Interviewer: What surface does the binder cover on this target, the NIF system FeS cluster assembly NifU C-terminal domain-containing protein?

The target sequence is MFPFSDEELKMPVEIVIQKVRPTLTLDGGDITLLGIKDAKVYVRLEGACKGCPSSANTLKYAIENRLKEEIHPDIAIVNVQHGKEADFQIG

The starting binder, an 89-residue miniprotein, is SLSKKERRKFMKKIKKMLKEMKKEFYALVEKKDKKNGKKKKRFANYFNTFKLIIMQEASKIKSPKEFKKVEKRAVKKYKAMVKMILKEQ

A model of the two together, with the target as the first chain:
Amino acid sequence: MFPFSDEELKMPVEIVIQKVRPTLTLDGGDITLLGIKDAKVYVRLEGACKGCPSSANTLKYAIENRLKEEIHPDIAIVNVQHGKEADFQIG
Amino acid sequence: SLSKKERRKFMKKIKKMLKEMKKEFYALVEKKDKKNGKKKKRFANYFNTFKLIIMQEASKIKSPKEFKKVEKRAVKKYKAMVKMILKEQ
Repeated sequence: MFPFSDEELKMPVEIVIQKVRPTLTLDGGDITLLGIKDAKVYVRLEGACKGCPSSANTLKYAIENRLKEEIHPDIAIVNVQHGKEADFQIG
Repeated sequence: SLSKKERRKFMKKIKKMLKEMKKEFYALVEKKDKKNGKKKKRFANYFNTFKLIIMQEASKIKSPKEFKKVEKRAVKKYKAMVKMILKEQ
């Protein structure tokens, strides 16, 4: 079903992230791409975006919906909190 | 190694193949999405992502022997994308 490997998805995903980053920066936040595994895009929300679960959840869905619209309907985003990167073995 | 002329000729062939795939893909998308422009835009985005991936693959080849491999993978991925579209209801 998913026609592209995680490696092949890196550049398209990075492009989508770059498209959304200005909106995040305006709000005092940012986003870091940590990796991709099994069509799950692992990110860390930075700055103003990291400290509020409600805002982080809303932002996660907005970015995820954009990824689904531009790349693949089965792609998902996982928000990784600072210091928890090893729990997902994404690197 | 790959000469500048050989690379240009290969890139022209890949672009032509992608153009024909685009025509076929959009005809399929129009058949499935006669009333809802949202599906048409999403499917167009998927083709653009496919094109981006194939163009990047093509830009990285180092010898003429890789030409057929890139074309073969492009056809395989295109067929997988079409199958995904046909399953989406």

Designer: It covers two neighbouring stretches of the target, M1 to I15 and K68 to P73, where nonpolar side chains lie among glutamates. Binder helices 2 and 3 face this patch. All structures and effects here are computed rather than measured, with each outcome resting on a prediction model's score for the interface.

Interviewer: What does N45M do, on binder helix 2?

Designer: The modelled interface deteriorates sharply. N45 hydrogen-bonds to the backbone of target E69 and rests against E70. Methionine cannot donate that bond, and the variant has no reliable placement.

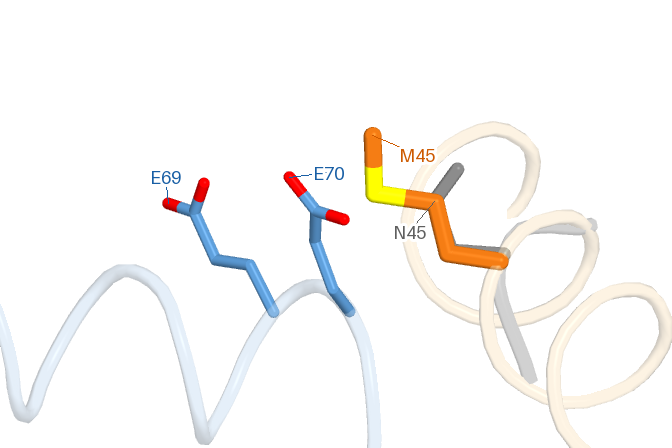
N45M overlaid on the parent's pose near target E69 and E70, with the old side chain gray, the new one orange and target residues blue. Only one of the repeated predictions is pictured each time, with dashes for its possible hydrogen bonds; only those that persist from model to model count as bonds in the text.

Interviewer: And D33L, on helix 1?

Designer: Computed binding goes up, and this becomes the parent sequence. Neither residue touches the target consistently. Binder K77 gains contact with target P3 and binder F50 loses target F4, but that hardly explains the gain.

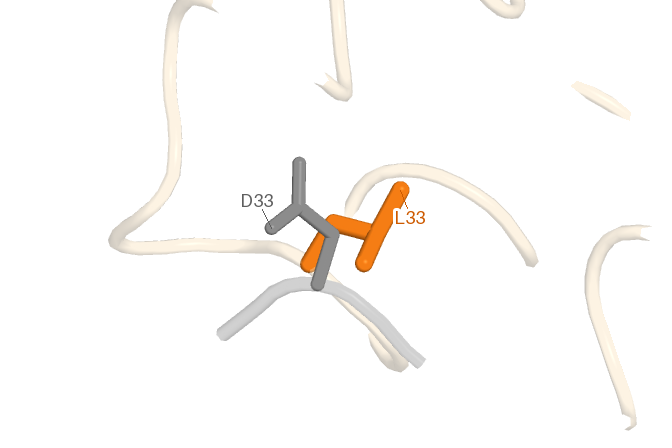
D33L, with no target residue close enough to draw.

Interviewer: What about N45H?

Designer: It is predicted to bind worse. Histidine still touches target E70 but loses the bond to E69's backbone, so polarity alone seems insufficient.

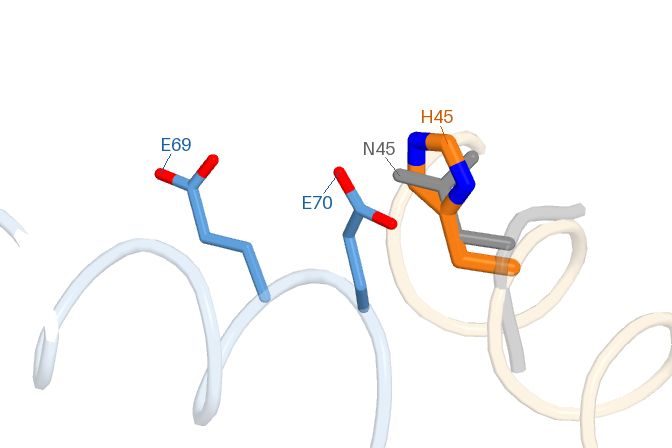
N45H beside target E69 and E70.

Interviewer: How does R42G fare, on helix 2?

Designer: It is far inferior by the score. Arginine lies against target E69 and forms a salt bridge with it, while glycine scarcely reaches it. Glycine may also destabilize the helix.

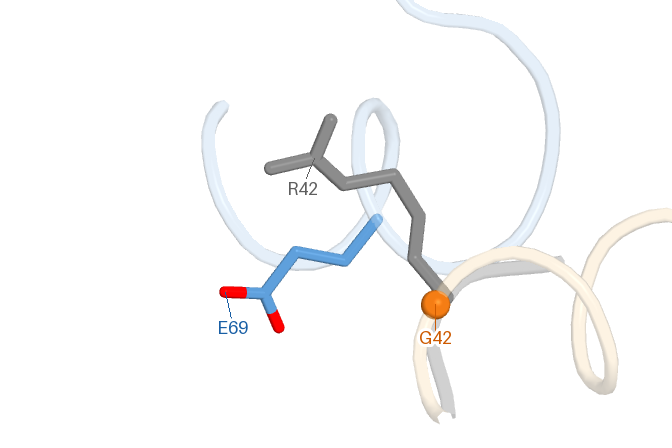
R42G beside target E69.

Interviewer: And T49S, along the same helix?

Designer: Computed binding drops steeply. Serine keeps threonine's hydrogen bond to the backbone of target E70 but loses the packing against P12 and I71. Threonine's extra methyl group probably fills that nonpolar space.

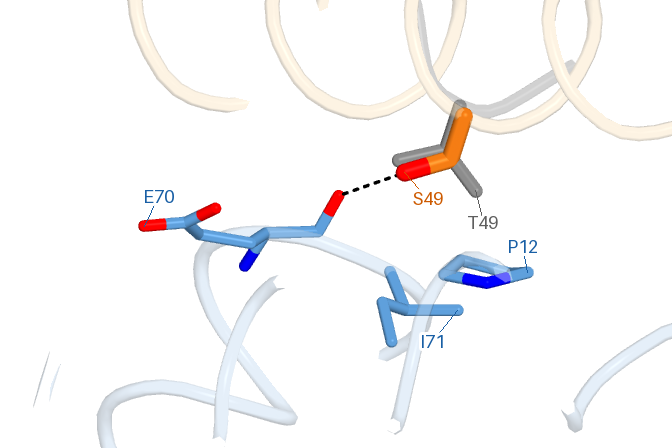
T49S with target P12, E70 and I71.

Interviewer: What happens with Y46T?

Designer: The modelled interface deteriorates badly. Tyrosine hydrogen-bonds to the backbone of target K68 and lies across E70, I71, H72 and P73. Threonine is presumably too short to span them, and no dependable pose emerges.

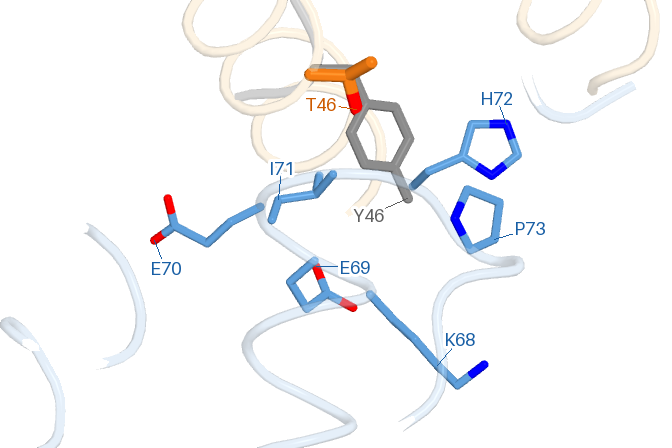
Y46T overlaid on the parent's pose, with target K68 through P73.

Interviewer: What about R42L/L52F/I53V/Q56P, all on helix 2?

Designer: This variant is predicted to bind worse. The binder shifts: position 42 trades target E69 for H72, 52 trades M11 for P12 and I15, and 53 keeps F4 and E8 but loses P12. Binder Y46 also loses its bond to target K68. Proline still touches M11 and may strain the helix, but no single substitution can be blamed.

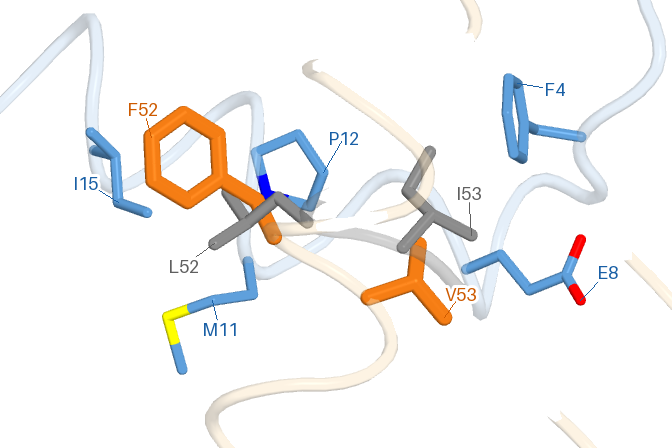
I53V and L52F with target F4, E8, M11, P12 and I15.

Interviewer: And E57Y, further down helix 2?

Designer: Computed binding is essentially unchanged, so the parent sequence stays. Binder E57 sits near the like charge of target E8, whereas tyrosine packs against E8 and hydrogen-bonds to it. That attractive local chemistry yields no net gain.

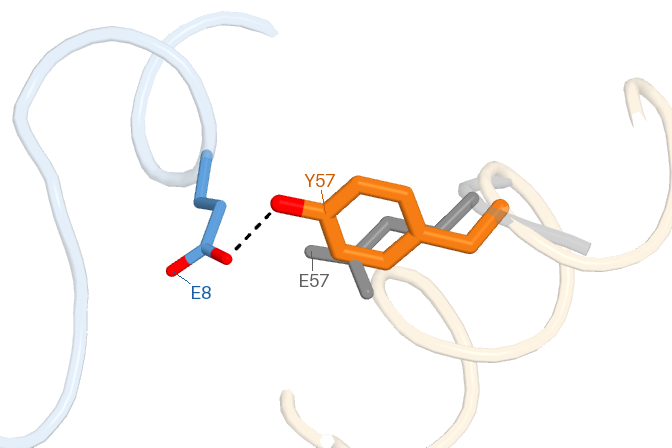
E57Y beside target E8.

Interviewer: What does T49I do?

Designer: It is inferior by the score. Isoleucine touches target F4 and I71, but gives up P12 and cannot bond to E70's backbone. The pose moves, separating binder R42 from target E69. Taken with serine, this suggests the position needs both hydroxyl and methyl.

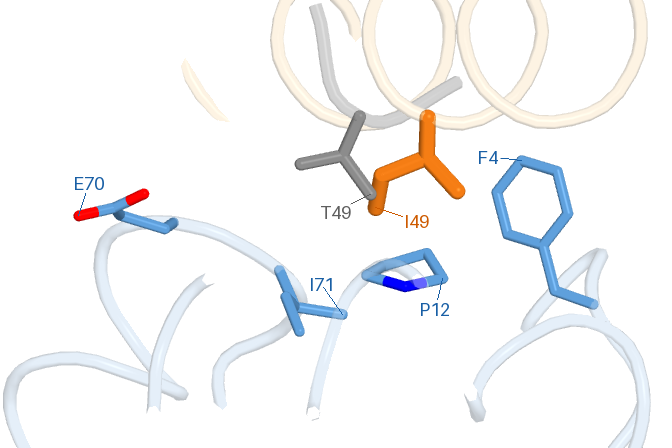
T49I with target F4, P12, E70 and I71.

Interviewer: How about R42L/T49Y/I53Y/K77D?

Designer: Computed binding falls heavily, and the binder has no trustworthy placement. Two bulky rings may crowd the area around target P12, while aspartate on helix 3 replaces a salt bridge to E8 with a like charge. Their effects cannot be separated.

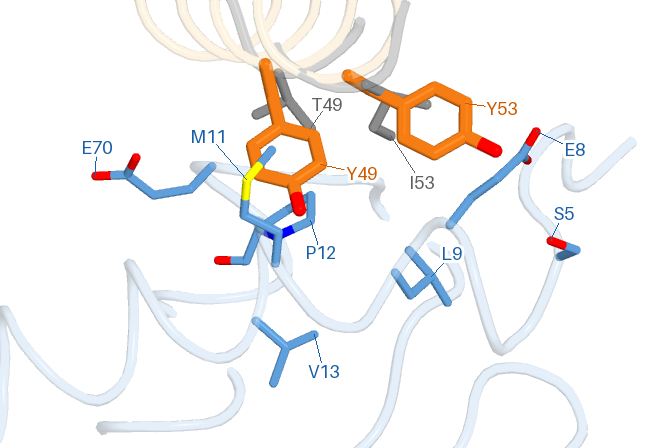
T49Y and I53Y overlaid on the parent's pose, with target residues including E8, M11, P12 and E70.

Interviewer: And E57M?

Designer: It is about level by the score and is not kept. Methionine removes the negative charge and only grazes target E8. As with tyrosine, relieving that repulsion appears to matter little.

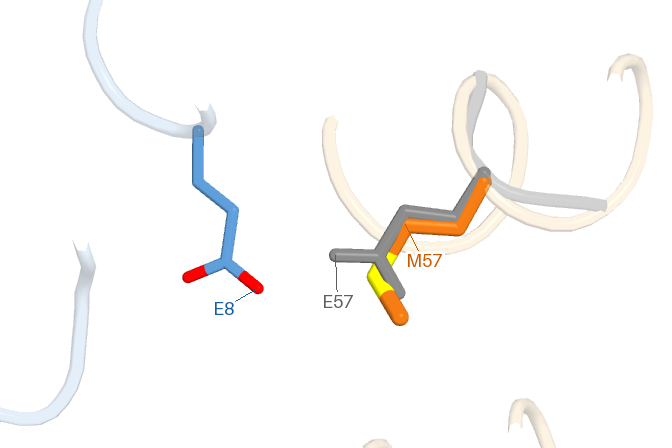
E57M beside target E8.

Interviewer: What about K77L, on helix 3?

Designer: The modelled interface improves, making this the parent sequence. Leucine keeps lysine's packing against target P3 and F4, and plausibly suits those nonpolar rings better. Lysine's salt bridge to E8 goes, but binder R73 now pairs with E8 and hydrogen-bonds to P3's backbone.

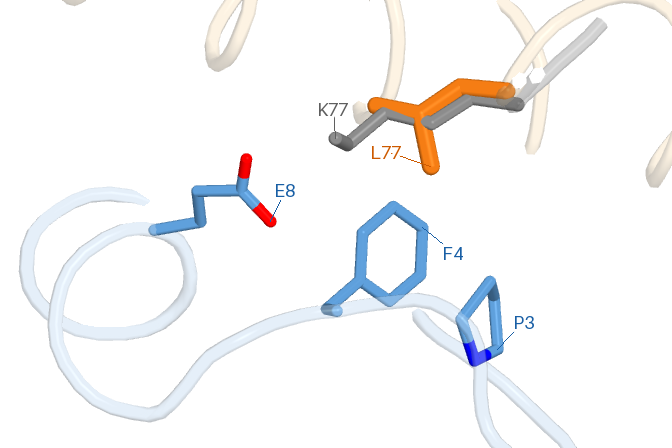
K77L with target P3, F4 and E8.

Interviewer: What comes of Y46H/R73L/L77M/A80D?

Designer: It is predicted to bind much worse, with no convincing pose. Histidine has less reach than Y46, leucine cannot make R73's polar contacts, methionine alters the packing at target F4, and aspartate puts a charge near P3. Any of these could contribute.

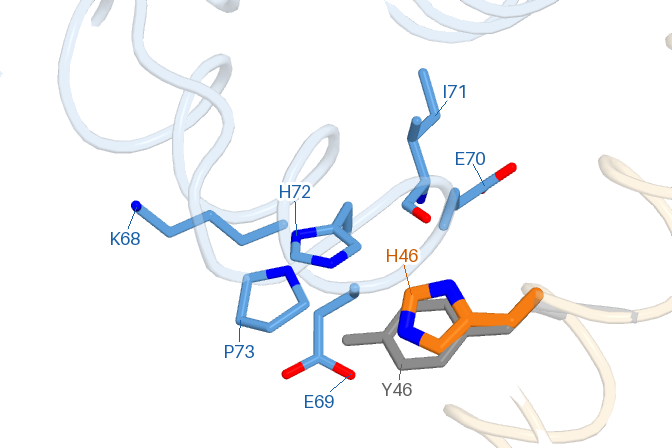
Y46H overlaid on the parent's pose, with target K68 through P73.

Interviewer: And L52T/K72A/K76E/A80Y?

Designer: Computed binding goes up, and all four enter the parent sequence. On helix 3, A80 only brushes target P3, whereas tyrosine packs against P3 and H72 and hydrogen-bonds to H72 and M1's backbone. Threonine keeps leucine's contact with target M11, and binder positions 72 and 76 make no lasting contact before or after. The tyrosine is a plausible contributor, though no variant isolates it.

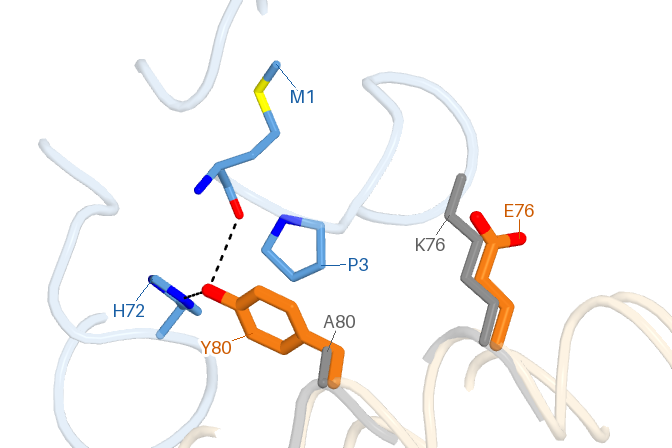
A80Y and K76E with target M1, P3 and H72.

Interviewer: What does N45L do?

Designer: The modelled interface deteriorates severely, leaving no credible pose. Leucine is close to asparagine in size but lacks its amide, which suggests that polar fit against target E69 and E70 matters.

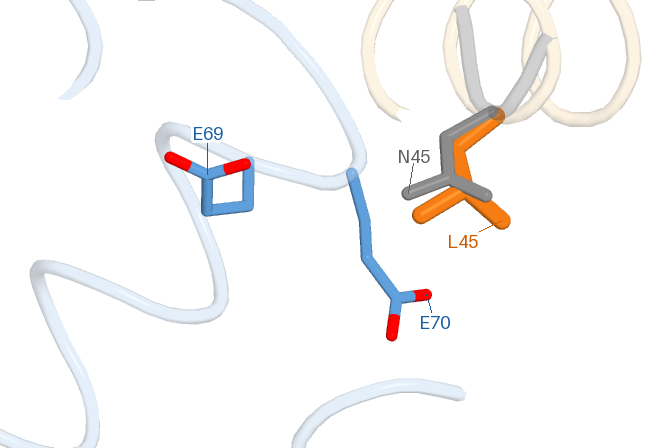
N45L overlaid on the parent's pose near target E69 and E70.

Interviewer: And R42K?

Designer: Computed binding holds steady, and arginine stays. Lysine lies against target E69 without the salt bridge. Given the glycine result, a long side chain may count for more than the charge pair.

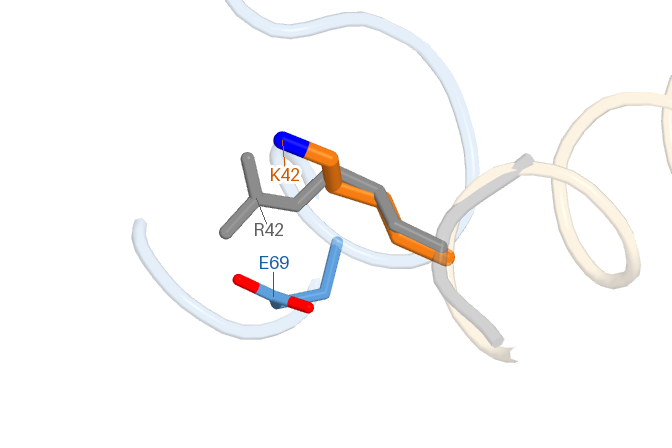
R42K beside target E69.

Interviewer: What about R42M/Y46R/Q56T/M84E?

Designer: It is predicted to bind about as well, and is not adopted. Methionine keeps contact with target E69. Arginine at 46 bonds to the backbones of K68 and E69 and packs against I71 and P73, perhaps standing in for tyrosine. Threonine loses most of glutamine's contact with M11, and glutamate gives up methionine's packing on H72 and P73. Binder N45 and Y80 each lose a backbone bond, so gains and losses may cancel.

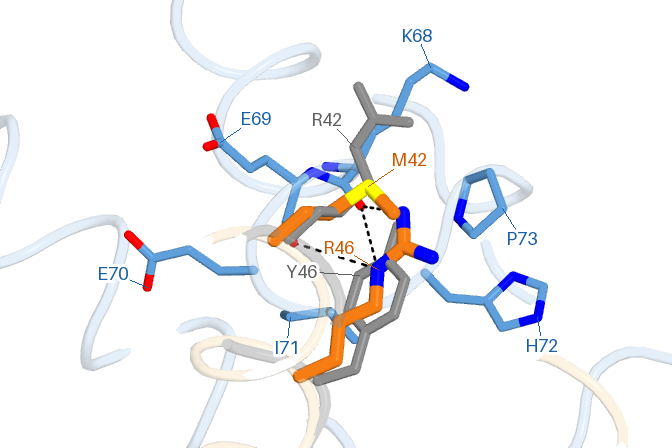
Y46R and R42M with target K68 through P73.

Interviewer: Which design comes out best overall?

Designer: The one carrying D33L/L52T/K72A/K76E/K77L/A80Y. It is predicted to bind far better than the start, with a confidently modelled interface.

Its sequence is SLSKKERRKFMKKIKKMLKEMKKEFYALVEKKLKKNGKKKKRFANYFNTFKTIIMQEASKIKSPKEFKKVEARAVELYKYMVKMILKEQ

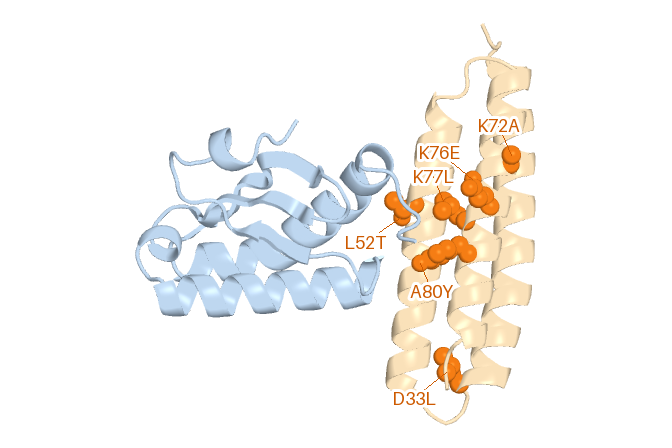
The final complex, with the target pale blue, the binder pale orange and side chains that differ from the start as orange spheres.

Interviewer: So what does this target want from a binder?

Designer: Along the target's K68 to P73 stretch, the predictions favor side chains that combine packing with backbone hydrogen bonds. On the binder, that means asparagine at 45, threonine at 49 and tyrosine at 46, where arginine is tolerated in one combination. Position 42 seems to need length to reach target E69.

At the target's N-terminus, they favor binder L77 against P3 and F4, with R73 pairing with E8. Binder Y80 bridges to target H72 and I53 covers F4, E8 and P12, though neither is tested alone.

They argue against nonpolar residues or histidine at 45, glycine at 42, a short side chain at 46, and losing either the hydroxyl or the methyl at 49. Removing the charge at 57 brings no predicted benefit.